# Nanobody mutations against a heavy metal-associated domain

The target is a heavy metal-associated domain-containing protein from Actinomycetes.

Target sequence, possibly a single domain: MGGSTMCGCHSDAGPVERSVTGLDFVVTGMSCGSCATKVTEAVRGVPGVTDVEVDVATGRLTVAGDVRDADVTAAVSGAGYATTRS

Starting nanobody sequence: QVKLEESGGGLVQAGGSLRLSCAASERSDSIYAMAWFRQAPGAEREFVAVIKWSDGSTYYADSVKGRFTISRDNAKVTVYLQMNNLKREDTAVYFCAVILFRRSGTRYRMRDYWGQGTQVTVSS

This is the structural model for those sequences.
Amino acid sequence: MGGSTMCGCHSDAGPVERSVTGLDFVVTGMSCGSCATKVTEAVRGVPGVTDVEVDVATGRLTVAGDVRDADVTAAVSGAGYATTRS
Amino acid sequence: QVKLEESGGGLVQAGGSLRLSCAASERSDSIYAMAWFRQAPGAEREFVAVIKWSDGSTYYADSVKGRFTISRDNAKVTVYLQMNNLKREDTAVYFCAVILFRRSGTRYRMRDYWGQGTQVTVSS
């Protein structure tokens, strides 16, 4: 499963995007760029993730891909931050 | 638009060497890492090597350690894979990947992009 979501599936020549639509979380304790880097790195490592966006002003984390909430939560916890599902 | 331009594949005898190249069409400051993956017929795509753009640190799959070397030319935004002592098991399509990490104000985004692949065939 994981590998299939990463195939630059260039099957459509039009707009590819909706990239930031996916699972949404609020991450607590994330107030700076280095925090954002650690969270994005941890979440990027979850199999099936295709796109990660973090906004440190709001604490919002958006994850696109074929992933489960629990896997994302575990990755963020492993990086030292807490999350709540939105 | 991200463009990856892979080259260097081909046919080589076992024990031989090849060097793959992959140039990205992005600014160097947007690159988090560049990597090589490979996919043999009937198998899943597997990790080969990665180089982190910020400090040049590298990591390799166990199957290629000591034989393959990943390196970069930061100015050309190009990653290389030097493959030595090639074995029949190394036959695969090799894919270049770039991991972009971009900041816009308070938002940070990390996203992967993939090349079309280049064939490496190792003969007896």

All structures and binding outcomes here are computed predictions, not measurements.

## D112T

Asp112, in the binder's CDR3 loop, forms a salt bridge with target Arg44. Against the starting design, D112T likely wins on binding, and it becomes the working design.

The pose shifts, and Thr112 hydrogen-bonds to target Arg44, Thr50 and Asp51, while salt bridges rearrange elsewhere. A small hydroxyl side chain may suit the edge of this target strand better than a carboxylate.

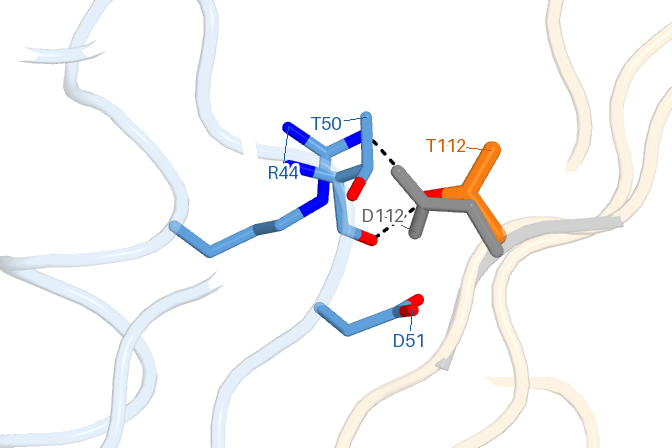
D112T, with the old binder overlaid on the new pose, shows the old side chain in gray, the new in orange and target Arg44, Thr50 and Asp51 in blue. Here and below, any dashes link polar atoms that lie close in one sampled model; the text follows the consensus of the predictions, so the two can differ.

## I99Y

Binder Ile99, in CDR3, only grazes target Arg44. If tested, I99Y should come out far behind the working design.

The candidate has no reliable predicted pose, so contacts cannot explain the loss; the ring may simply be too bulky.

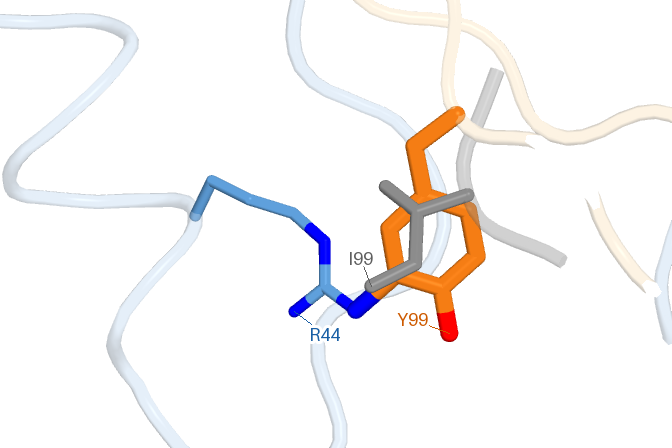
I99Y is shown beside target Arg44.

## R111D

Binder Arg111 forms a salt bridge with target Asp51, touches Val20 and hydrogen-bonds to the backbone of Arg18 and Ser19. R111D likely makes the nanobody a much looser binder than the working design.

Asp111 brings a negative charge close to target Asp51, and binder Thr112 loses its backbone pairing with target Thr50. Repulsion between the carboxylates is the probable cause.

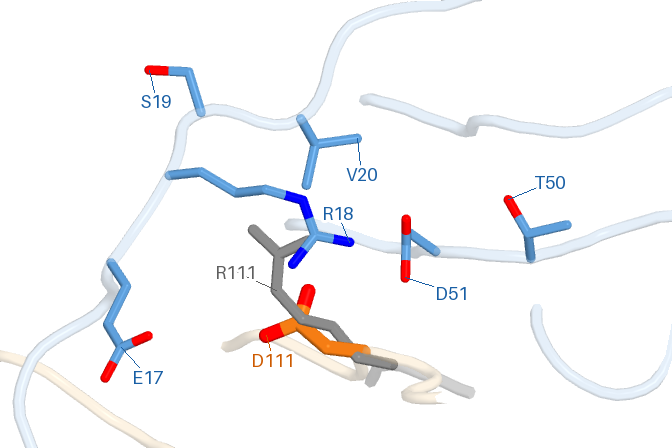
R111D is shown with target Arg18, Ser19, Val20 and Asp51.

## R111L

The same binder arginine, paired with target Asp51, now becomes leucine. The predicted interaction benefits, and R111L joins the working design.

Leu111 rests against target Glu17 and Asp51. Binder Met110 gains contact with target Glu41 and binder Thr112 with target Arg18, although binder Phe101 leaves target Thr37 and Thr40 and binder Arg107 loses its salt bridge to target Asp55. Position 111 apparently needs no positive charge when a sizeable neutral side chain provides packing.

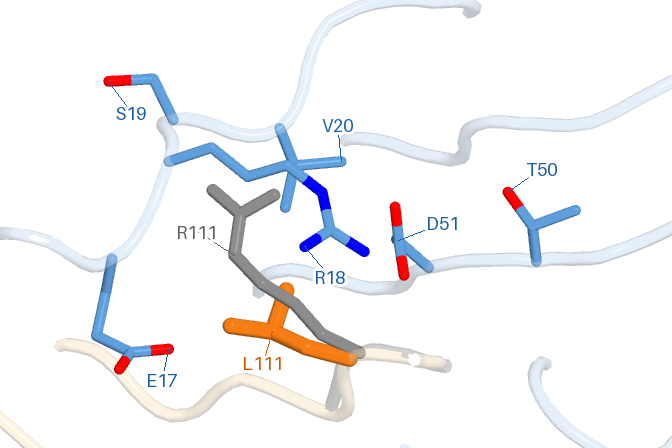
R111L is shown with target Glu17, Arg18, Val20 and Asp51.

## T112V

Binder Thr112 hydrogen-bonds to target Arg18 and Asp51 through its backbone, and to the backbone of target Thr50 through its hydroxyl. Against the working design, T112V likely loses heavily on binding.

No dependable complex emerges. Because valine nearly matches threonine in shape, the missing hydroxyl is the likeliest explanation.

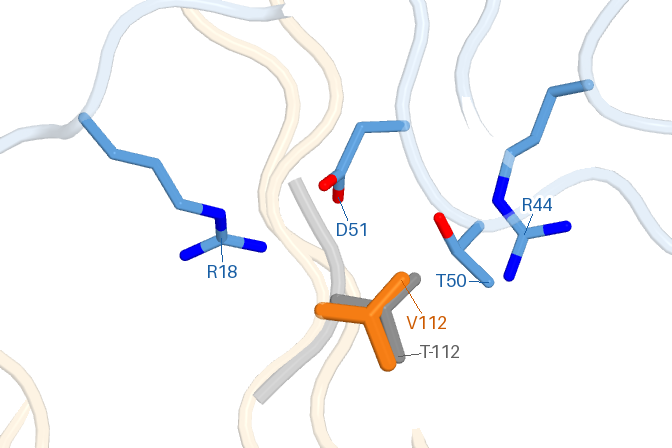
T112V is overlaid on the earlier pose near target Arg18, Arg44, Thr50 and Asp51.

## I99L

Binder Ile99 now lies against target Arg44. In a binding test, I99L should fall behind the working design.

Leu99 keeps that contact, but binder Met110 loses touch with target Glu41. Since tyrosine also fares poorly, isoleucine's compact, beta-branched shape may help support the loop.

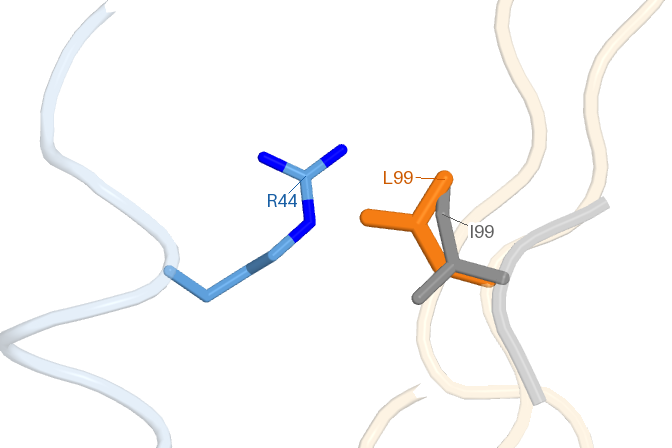
I99L is shown beside target Arg44.

## Y108K

Binder Tyr108 nestles against Gly33 and Ala36 of the target helix and the nearby Val56, while pairing its backbone with target Val54. Y108K likely leaves binding far weaker than in the working design.

The candidate cannot be placed with confidence. A flexible, charged lysine is presumably a poor substitute for a broad ring on this nonpolar patch.

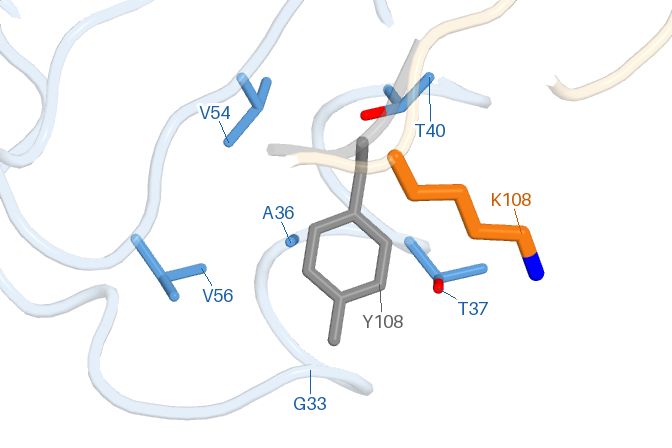
Y108K is overlaid on the earlier pose near target Gly33, Ala36, Val54 and Val56.

## R107E

Binder Arg107 forms a salt bridge with target Glu53 and lies along Asp55. With R107E, the modelled interaction suffers greatly relative to the working design.

Glu107 finds no stable partner, the pose shifts, and binder Tyr108, Arg109 and Met110 each lose contact with part of the target. The acidic strand probably repels the added carboxylate.

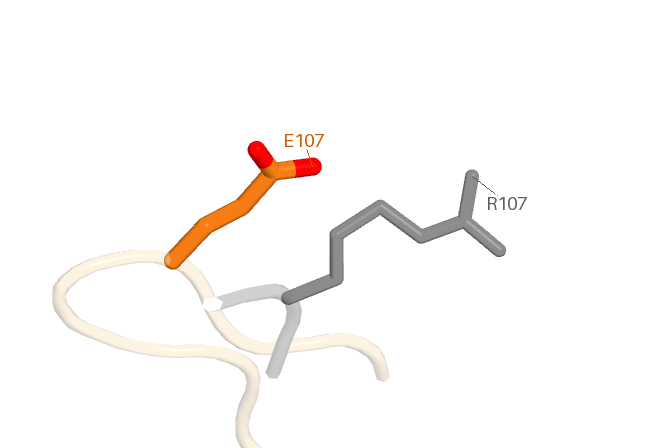
R107E is shown with the old binder overlaid on the new pose and no target residue near enough to draw.

## M110F

Binder Met110 fits against Thr40, Glu41 and Arg44 of the target helix, and its backbone pairs with target Val52. Against the working design, M110F likely loses on binding.

Phe110 keeps all these contacts, so they do not explain the result. A rigid ring may fit the site less comfortably than flexible methionine.

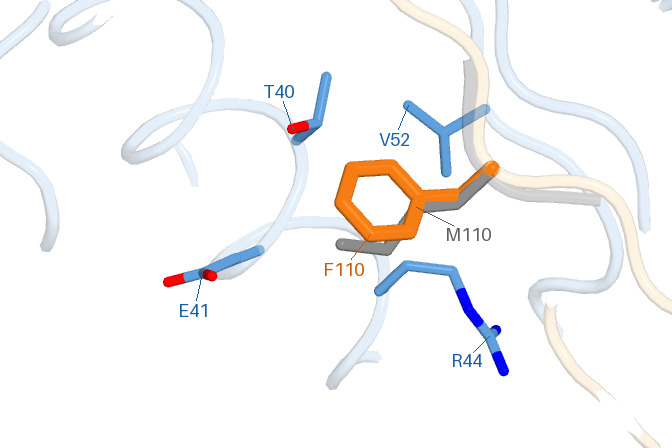
M110F is shown with target Thr40, Glu41, Arg44 and Val52.

## Y108N and R109S

This candidate replaces binder Tyr108, which covers target Gly33, Ala36 and Val56, and binder Arg109, which touches target Glu53 and hydrogen-bonds to the backbone of Arg18. If tested, Y108N with R109S should trail the working design by a wide margin.

Asn108 retains only the backbone bond to target Val54, Ser109 just brushes target Val52 and Glu53, and binder Thr106 loses its packing against target Val56. The shorter side chains probably bury too little surface, though their effects cannot be separated.

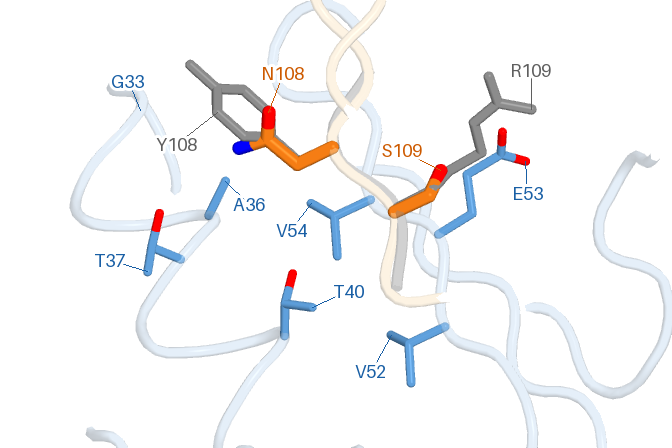
Y108N and R109S are shown with target Gly33, Ala36, Val52, Glu53 and Val54.

## M110E

Binder Met110, lying against target Thr40, Glu41 and Arg44, here becomes glutamate. M110E likely makes a much looser binder than the working design.

No trustworthy pose is predicted. Burying a charge near target Glu41 may cost more than any attraction to Arg44 repays.

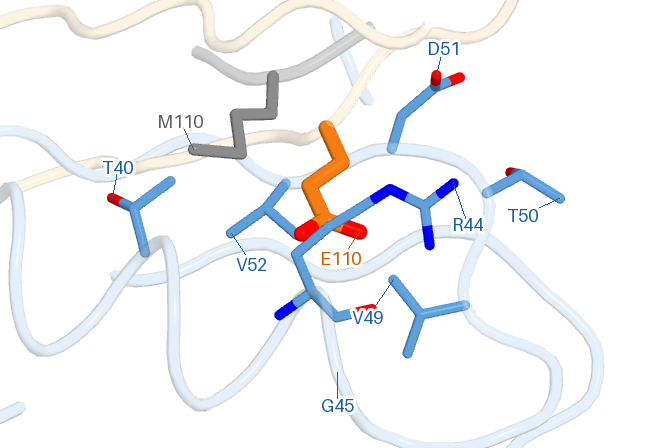
M110E is overlaid on the earlier pose near target Thr40, Arg44 and Val52.

## L111Y

Binder Leu111 touches target Glu17 and Asp51. With L111Y, the predicted interaction is essentially unaffected, and the working design keeps leucine.

Tyr111 lies against target Arg18 and hydrogen-bonds to its backbone. Binder Tyr32 and Phe101 gain contacts with the target helix, while binder Thr112 and Tyr113 lose hydrogen bonds to target Arg18 and Glu17, respectively. The gains and losses appear to cancel.

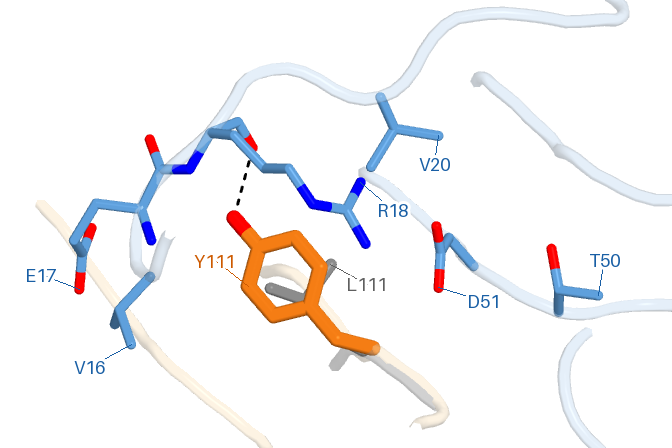
L111Y is shown near target Glu17, Arg18 and Asp51, with the old binder overlaid on the new pose.

## R102L

Binder Arg102, in CDR3, forms a salt bridge with Glu17 in a target loop. R102L likely ties with the working design on binding and is not carried forward.

Leu102 makes no lasting target contact. Binder Phe101 regains target Thr37 and Thr40, while binder Met110 and Tyr113 lose contacts with target Glu41 and Glu17, respectively. The salt bridge seems either dispensable or readily offset.

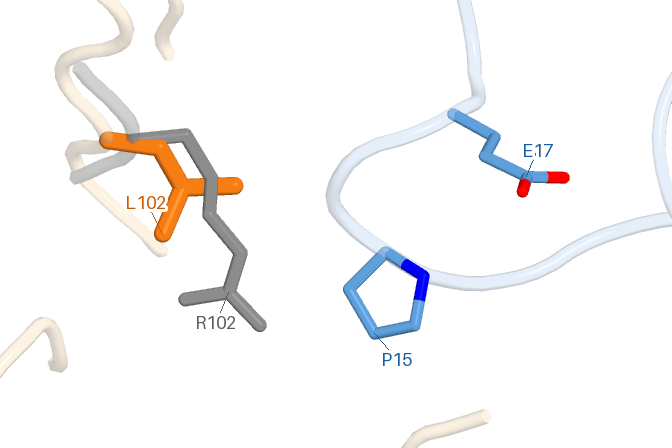
R102L is shown with target Pro15 and Glu17.

## L111T and T112Q

Binder Leu111 contacts target Glu17 and Asp51, and its neighbour Thr112 hydrogen-bonds to target Arg18, Thr50 and Asp51. Tested together, L111T and T112Q should come out far behind the working design.

In a shifted pose, Thr111 hydrogen-bonds to target Asp51, and Gln112 to target Arg44 and, through its backbone, Thr50. These contacts do not readily explain so large a loss. Removing the hydroxyl at 112 may matter, as T112V suggests, but neither mutation is isolated.

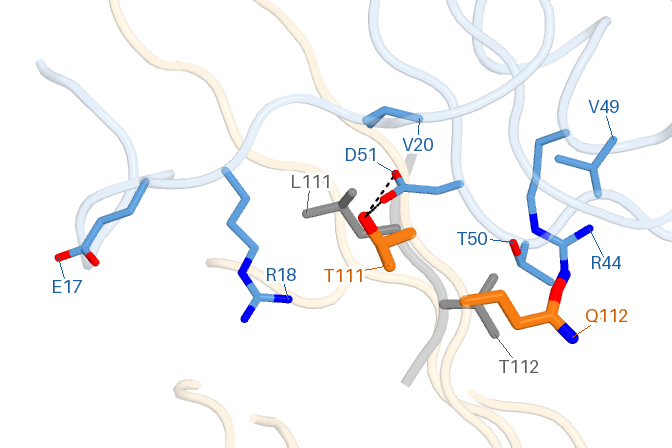
L111T and T112Q are shown with target Glu17, Arg18, Arg44, Thr50 and Asp51.

## T106W and L111Y

Binder Thr106 hydrogen-bonds to target Asp55, pairs its backbone with Val56 and touches Ala57; binder Leu111 meets target Glu17 and Asp51. T106W with L111Y likely binds far more loosely than the working design.

The prediction yields no convincing pose. Because L111Y alone is roughly neutral, the probable cause is tryptophan, which removes a hydroxyl and adds bulk at a close backbone contact.

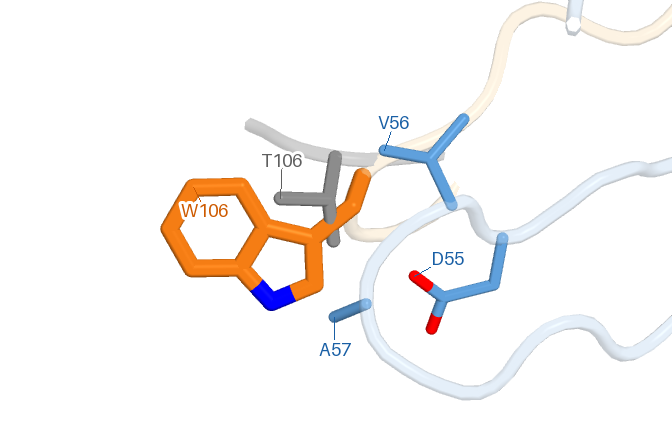
T106W is overlaid on the earlier pose near target Asp55, Val56 and Ala57.

## F101Y and R107K

Binder Phe101 lightly touches target Glu41, while binder Arg107 forms a salt bridge with target Glu53 and contacts Asp55. With F101Y and R107K, the predicted interaction benefits, and both enter the working design.

Tyr101 hydrogen-bonds to target Glu41, Lys107 stays against target Asp55, and binder Arg109 takes over the salt bridge to target Glu53. The added hydroxyl, the rearranged charge pairing or both could account for the gain.

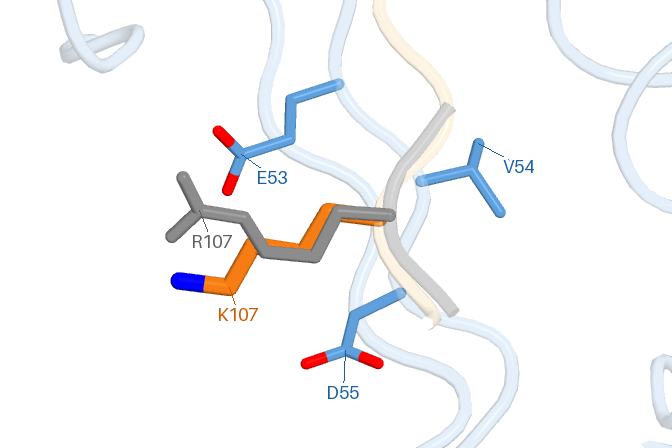
R107K is shown with target Glu53, Val54 and Asp55.

## The resulting design and the target's preferences

The best design overall carries F101Y, R107K, R111L and D112T, and is predicted to bind far better than the starting nanobody, through a confidently modelled interface.

Final sequence: QVKLEESGGGLVQAGGSLRLSCAASERSDSIYAMAWFRQAPGAEREFVAVIKWSDGSTYYADSVKGRFTISRDNAKVTVYLQMNNLKREDTAVYFCAVILYRRSGTKYRMLTYWGQGTQVTVSS

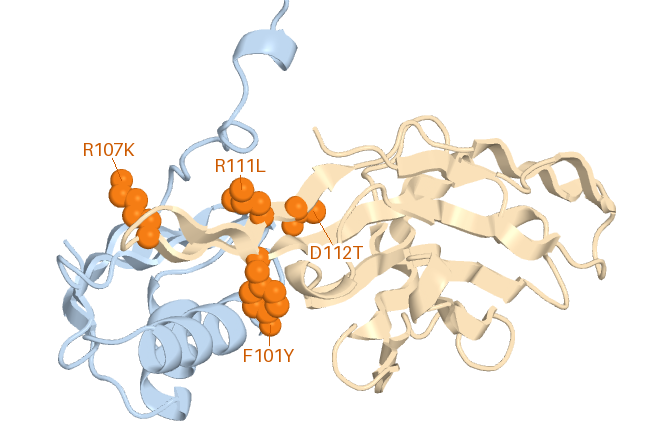
The whole final complex shows the target in pale blue, the binder in pale orange and the mutated side chains as orange spheres.

The predictions favor a CDR3 that runs along the target's strand, with binder residues 106, 108 and 110 pairing backbones with target Val56, Val54 and Val52. The preferred binder side chains are a small hydroxyl-bearing threonine at 106 and 112, an aromatic ring at 108 and a flexible, nonpolar methionine at 110. Between them, positive residues at 107 and 109 complement target Asp55 and Glu53, while 111 does best with neutral leucine or tyrosine. Facing the helix, isoleucine is favored at binder position 99, and tyrosine at 101 is favored in combination with Lys107.

The predictions disfavor acidic residues at binder positions 107, 110 and 111, bulky rings at 99, 110 and probably 106, and removal of either the ring at 108 or the hydroxyl at 112.